The binder in this study, a nanobody, covers a largely helical face of the small subunit of exodeoxyribonuclease 7 from Dialister. Two helical stretches and the loop between them present a patch of methionine, leucine and valine, bordered by glutamate, aspartate and lysine. All structures and outcomes described here are computed predictions, not measurements.

Target sequence: METEKMSFEEGLQSLKEQVAMLEKGNLPLDEALKVFRDAVDVGRFCNKKLEMAETEVQKIVEDADGFTLEDFEEK

Starting nanobody sequence: QVQLVESGGGLVQAGGSLRLSCAASGSISSIYSMGWYRQAPGKERELVAAILSVSGSTYYADSVKGRFTISRDNAKNTVYLQMNSLKPEDTAVYYCAADDLELNRQYWGQGTQVTVSS

Predicted starting complex, target first:
Amino acid sequence: METEKMSFEEGLQSLKEQVAMLEKGNLPLDEALKVFRDAVDVGRFCNKKLEMAETEVQKIVEDADGFTLEDFEEK
Amino acid sequence: QVQLVESGGGLVQAGGSLRLSCAASGSISSIYSMGWYRQAPGKERELVAAILSVSGSTYYADSVKGRFTISRDNAKNTVYLQMNSLKPEDTAVYYCAADDLELNRQYWGQGTQVTVSS
């Protein structure tokens, strides 16, 4: 599963699908491991998206509360 | 409601090929997986192949891996099973199935007979 072009919402839906597939329990062991590995990769992608979103939320809160972003070499 | 209509079964000699089709219609927005199962006389129904809706990832039973390929055409809401290098032990009724995530329900077609003669 290539995750580099997924939206966060597509990642969550993919994860739900992968979990549902595992819960059916009708795959051979090798294929169940493939589903699990695919799910781990999607889960890492979703976590990365959440971390980026948390950073954006912090910037918004800081601006709303009168905090300013530190100048990181901006003119 | 989801309706599944299979086609493409028949009689074929060992070593031959068949392509099964399954067209889905109805309330398909929460279907997360489509696939094929088969049931030979005196045996339990077994998963043959599945394809996931969002990822497009495919999964196969060990007995068909390398010989069968599942694919889909999203424009037609149709799933295909390309069956190559057929063996007499592949003889079974093949069923299309669709899995609904929200209703936790599985829908079935009526089945299509595949017979592989030696």

Residues are numbered sequentially along each chain, without an antibody numbering scheme. At the start, the binder's CDR2 spans the patch, with Val54 against the target helix bearing Glu17 and Tyr59 against the helix bearing Val35. Binder framework residues meet the connecting loop, and Asp99 of CDR3 forms a salt bridge with target Lys24. Each step makes one mutation in the running best, initially this design.

## Step 1: A50P

Binder Ala50, in CDR2, only grazes target Met21. The predicted effect of A50P on binding is favorable, and the variant becomes the running best.

Pro50 packs against target Met21 and Leu27, and binder Tyr59 now reaches Leu27 as well. The compact, nonpolar ring probably fills space over the hydrophobic patch that a methyl group leaves open.

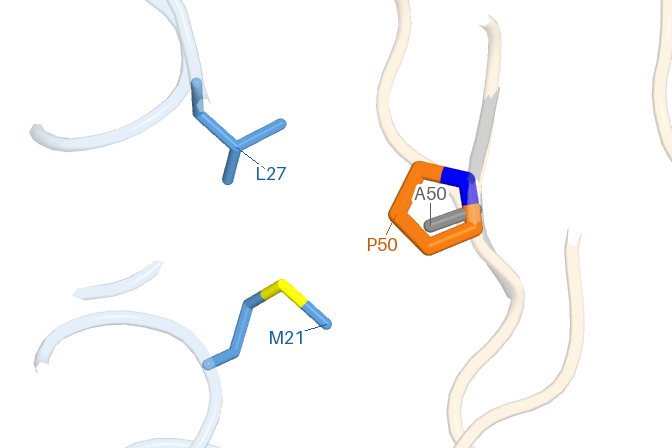
A50P beside target Met21 and Leu27, with the old side chain in gray, the new one in orange and target residues in blue. Here and below, any dashes link polar atoms that lie close in one sampled model; the text counts only contacts that most of the models share.

## Step 2: P50Y

Binder Pro50, resting on target Met21 and Leu27, is replaced with tyrosine. The computed verdict on P50Y is greatly reduced binding, and proline stays.

The variant has no reliably modelled position on the target, so its contacts cannot be read. A large aromatic ring plausibly exceeds the space available.

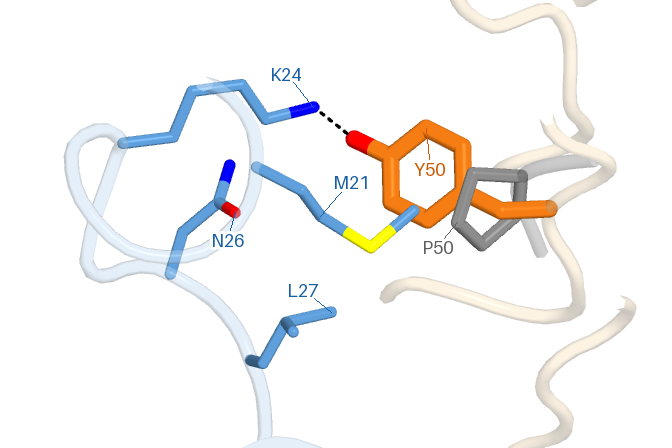
P50Y with target Met21, Lys24, Asn26 and Leu27.

## Step 3: P50I

Isoleucine takes the place of the same proline over target Met21 and Leu27. P50I is predicted to render the binder far less potent at binding the target, and is discarded.

Again, no dependable complex emerges. Hydrophobicity alone is evidently insufficient: the site seems to suit proline's compact shape, or its restraint on the backbone, better than a projecting branched chain.

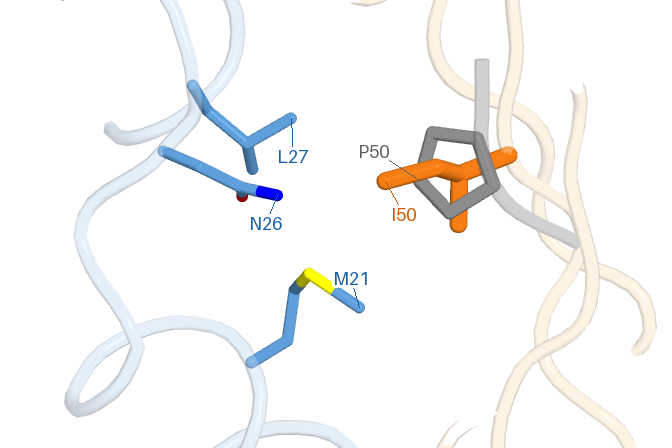
P50I with target Met21, Asn26 and Leu27.

## Step 4: Y32L

Binder Tyr32, in CDR1, lies against target Glu17 and Ala20. The binder bearing Y32L is expected to engage the target less tightly than the running best does, so it is set aside.

Leu32 makes no lasting contact. Binder Ser33 and Ser53 gain hydrogen bonds to target Glu17, and binder Leu52 shifts from target Gln18 to Glu17. Binder Tyr37 loses its hydrogen bonds to target Lys24 and Asn26. Leucine appears to give up the ring's packing without adequate compensation.

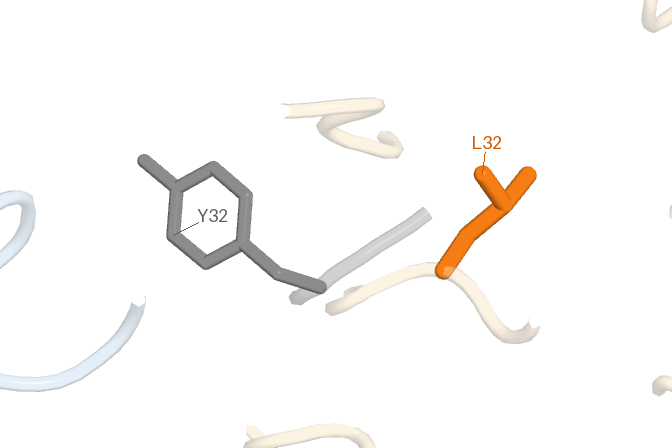
Y32L, with the old binder laid onto the new pose and no target residue near enough to draw.

## Step 5: Y32S

Binder Tyr32, still against target Glu17 and Ala20, now becomes serine. For the Y32S variant, predicted binding improves, and it joins Pro50 in the running best.

Ser32 keeps contact with target Glu17, while binder Leu101 of CDR3 settles on Ala20. Binder Leu52 gains Glu17 and releases Met21. Binder Tyr37 loses the same hydrogen bonds as with leucine, so that loss does not distinguish the two outcomes. A small polar residue may suit the neighboring glutamate while leaving room for CDR3 to approach.

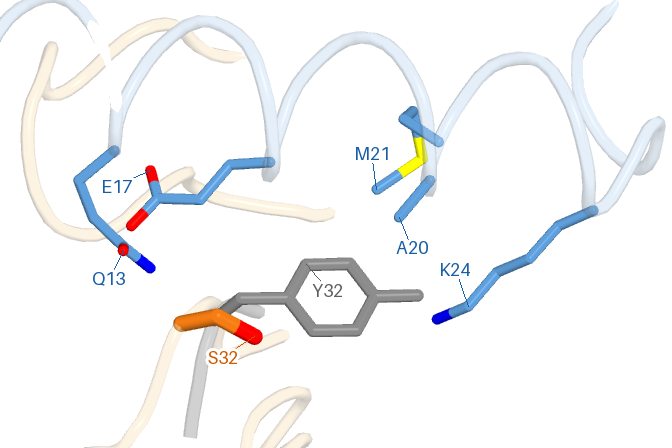
Y32S with target Gln13, Glu17, Ala20, Met21 and Lys24.

## Step 6: S33I

Binder Ser33, next along CDR1, has no persistent contact with the target. S33I has essentially no predicted effect on binding, and serine is retained.

Ile33 packs against target Glu17 and Met21. Elsewhere in the binder, Leu52 regains target Met21, Tyr59 meets Glu31 and Ser53 adds a hydrogen bond to Glu17, but Val54 stops packing on Glu17. The gains and the loss may cancel; added contact need not mean a better interface.

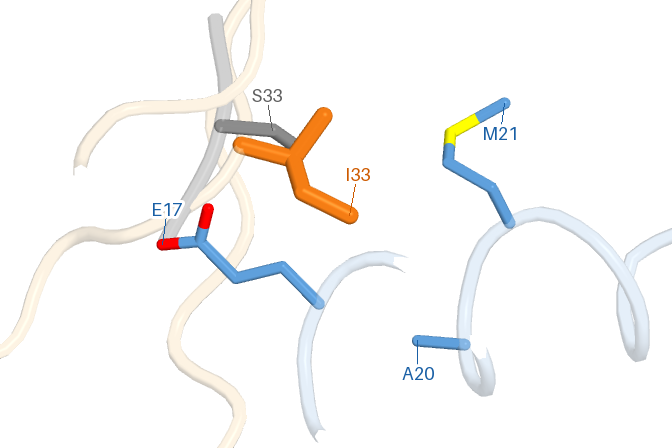
S33I with target Glu17, Ala20 and Met21.

## Step 7: V54R

Binder Val54, in CDR2, packs against target Glu10, Gln13, Ser14 and Glu17, and its backbone hydrogen-bonds to Glu17. The computed verdict on V54R is reduced binding, so valine remains.

Arg54 forms a salt bridge with target Glu10 and preserves the backbone bond and the other packing, except that on Glu17. Binder Leu52 and Tyr59 pick up target Met21 and Glu31, respectively. An exposed salt bridge probably repays too little for immobilizing a long side chain and losing valine's close fit.

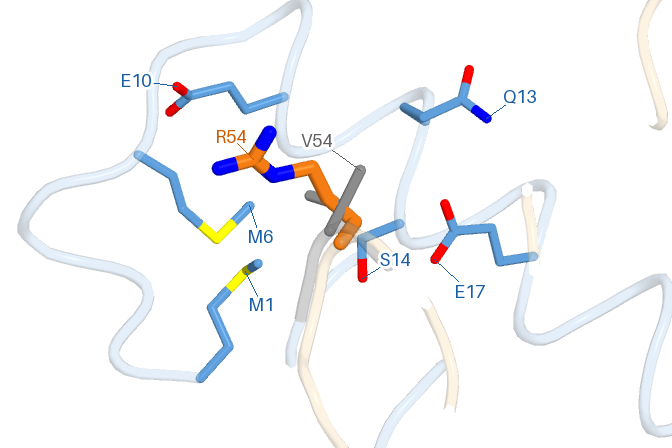
V54R with target Glu10, Gln13, Ser14 and Glu17.

## Step 8: L52I

Binder Leu52, in CDR2, rests on target Glu17 and Gln18. L52I is predicted to make the binder much less potent at binding the target, and is not carried forward.

Ile52 keeps these partners and adds target Met21, which binder Tyr59 also reaches, and binder Ser53 gains a hydrogen bond to Glu17. However, binder Val54 loses its packing on target Ser14 and Glu17 and its backbone bond to Glu17. Moving the side-chain branch closer to the backbone likely distorts the loop and unseats this neighbor.

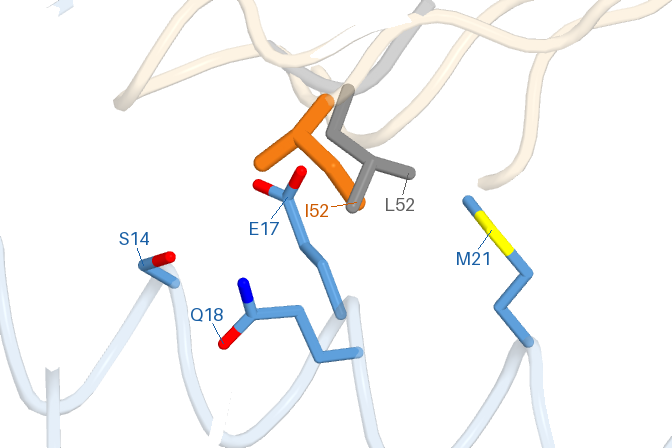
L52I with target Ser14, Glu17, Gln18 and Met21.

## Step 9: S32R

Binder Ser32, in contact with target Glu17, is changed to arginine. The binder bearing S32R is expected to engage the target far less tightly than the running best does, and serine is kept.

No trustworthy binding arrangement is found. Although arginine complements glutamate in charge, its length may be hard to accommodate where serine, the smallest residue tried, fares best.

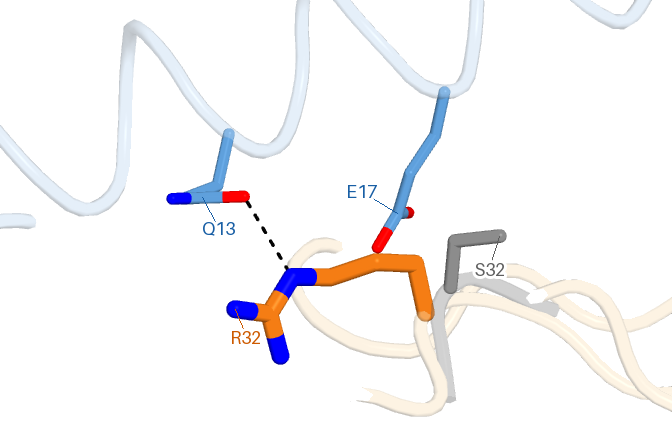
S32R with target Gln13 and Glu17.

## Step 10: Y59W

Binder Tyr59, in CDR2, packs against target Leu27, Lys34 and Val35 and hydrogen-bonds to Asp38. For the Y59W variant, predicted binding deteriorates sharply, so tyrosine stays.

The complex is too uncertain to assign contacts. Tryptophan is also aromatic, but it is wider and lacks the terminal hydroxyl, so it probably cannot reproduce both the fit and the bond to target Asp38.

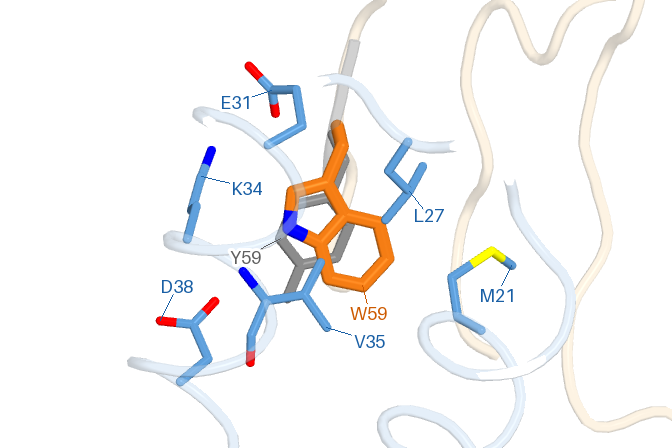
Y59W with target Leu27, Lys34, Val35 and Asp38.

## Step 11: Y59R

The same binder tyrosine, spanning target Leu27, Lys34, Val35 and Asp38, becomes arginine. The predicted effect of Y59R on binding is strongly unfavorable, and the running best is unchanged.

No well-defined complex results. Arginine could in principle pair with target Asp38, but a flexible, charged chain is likely a poor substitute for a ring lying on Leu27 and Val35, especially beside the positive Lys34.

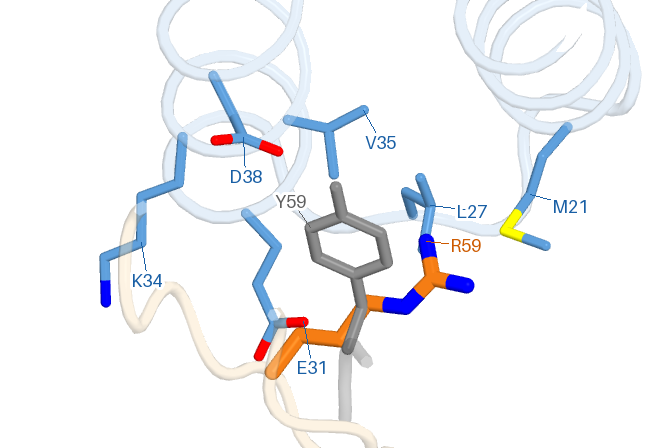
Y59R with target Leu27, Glu31, Lys34, Val35 and Asp38.

## Step 12: S57G

Binder Ser57, in CDR2, lightly brushes target Met1 and Asp38. The computed verdict on S57G is improved binding, and glycine enters the running best alongside Ser32 and Pro50.

Gly57 has no sustained contact with the target, so the contacts do not explain the gain. Glycine permits backbone angles that other residues resist, and may let the loop sit with less strain.

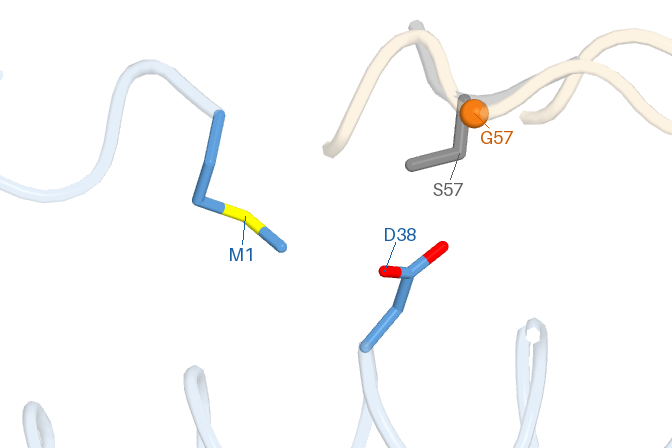
S57G with target Met1 and Asp38.

## Step 13: S55F

Binder Ser55, in CDR2, makes only glancing contact with target Ser14, Glu17 and Gln18. S55F is predicted to leave the binder less potent at binding the target, and is dropped.

Phe55 packs against Lys5 and Met6 near the target's N-terminus. Binder Ser53 gains a hydrogen bond to target Glu17 and binder Tyr59 reaches Met21, but binder Val54 loses both its packing and its backbone bond to Glu17. As with L52I, new contacts seem to come at the expense of how Val54 sits.

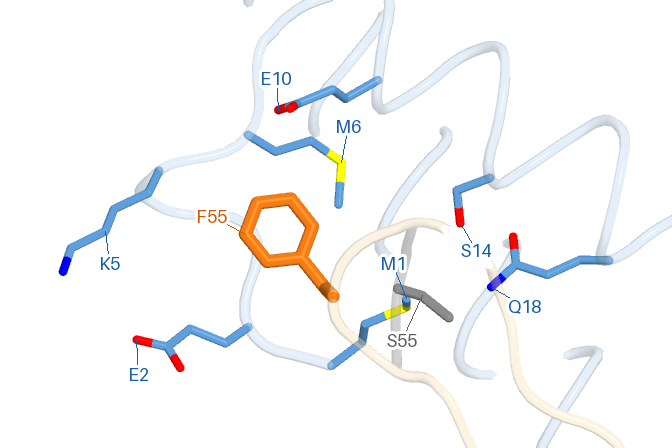
S55F with target Lys5, Met6, Ser14 and Gln18.

## Step 14: N104D

Binder Asn104, in CDR3, makes no regular contact with the target. The binder bearing N104D is expected to engage the target about as tightly as the running best does, and asparagine is retained.

Asp104 likewise stays clear of the target, which probably explains why the added charge matters little.

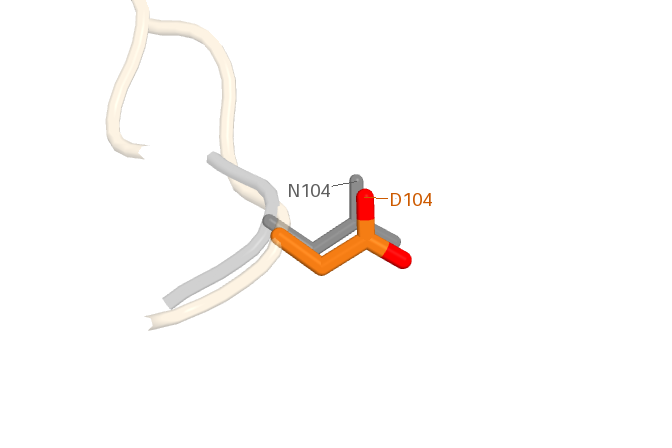
N104D, with no target residue near enough to draw.

## Step 15: Y59R with Gly57

Arginine again replaces binder Tyr59, which in the Gly57 background packs against target Leu27, Glu31, Lys34 and Val35 and hydrogen-bonds to Asp38. For this Y59R variant, predicted binding deteriorates greatly, and tyrosine is kept.

The binder once more lacks a credible placement. Whatever freedom glycine gives the loop, it apparently cannot make up for the missing ring.

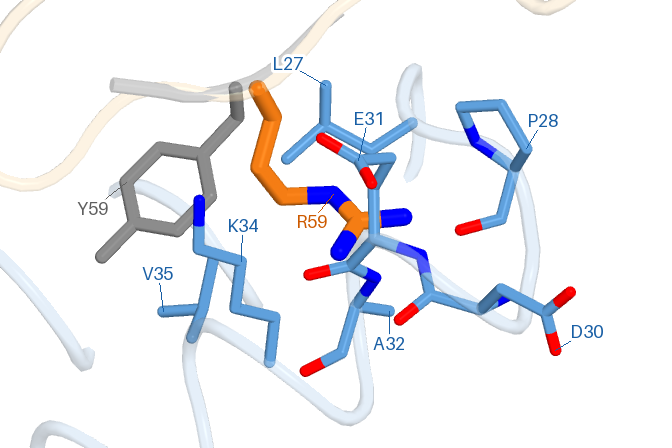
Y59R, laid onto the earlier design's pose, with target Leu27, Glu31, Lys34 and Val35.

## Step 16: Y59N

Binder Tyr59, with the same packing and its bond to target Asp38, becomes asparagine. The predicted effect of Y59N on binding is severely unfavorable, and the mutation is not adopted.

The model yields no dependable complex. Asparagine can form hydrogen bonds, but is probably too short and polar to cover target Leu27 and Val35 while reaching Asp38. Among the residues tried, tyrosine alone seems to combine the necessary shape, reach and hydroxyl.

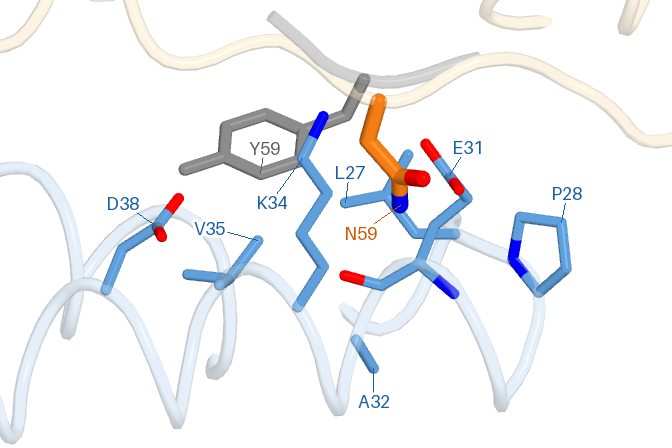
Y59N, laid onto the earlier design's pose, with target Leu27, Glu31, Lys34, Val35 and Asp38.

## The resulting design

The best design overall carries Y32S, A50P and S57G. Its predicted binding is far better than that of the starting nanobody, and its interface is modelled with moderate confidence.

Final sequence: QVQLVESGGGLVQAGGSLRLSCAASGSISSISSMGWYRQAPGKERELVAPILSVSGGTYYADSVKGRFTISRDNAKNTVYLQMNSLKPEDTAVYYCAADDLELNRQYWGQGTQVTVSS

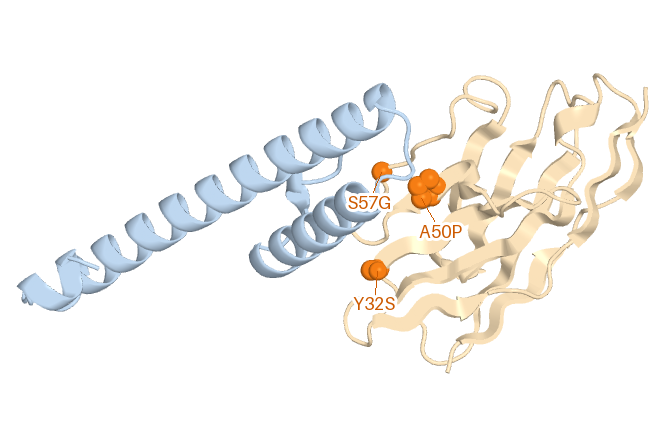
The whole final complex, with the target in pale blue, the binder in pale orange and the side chains that differ from the start as orange spheres.

## What this target wants from a binder

The predictions favor a closely fitted CDR2. Binder position 59 calls for tyrosine, packed on target Leu27, Glu31, Lys34 and Val35 and bonded to Asp38. Position 50 suits compact proline over target Met21. On the Glu17 helix, the preference is for leucine at binder position 52 and valine at 54, with the backbones of Ser53 and Val54 bonded to target Glu17. Small residues are favored around this core: serine at binder positions 32 and 55, and glycine at 57.

Supporting contacts, not tested by mutation, join binder Leu47 and Asp62 to the target's connecting loop and binder Leu101 to target Lys16, Glu17 and Ala20. The backbones of binder Thr58 and Tyr60 bond to target Lys34 and Glu31, respectively, and binder Lys65 and Asp99 form salt bridges with target Glu31 and Lys24.

The predictions argue against replacing binder Tyr59, adding bulk at position 50, placing leucine at 32, or introducing arginine at 32, 54 or 59 merely because an acidic residue is near. Above all, they favor preserving the fit of CDR2 over gaining contacts that pull Val54 away from target Glu17.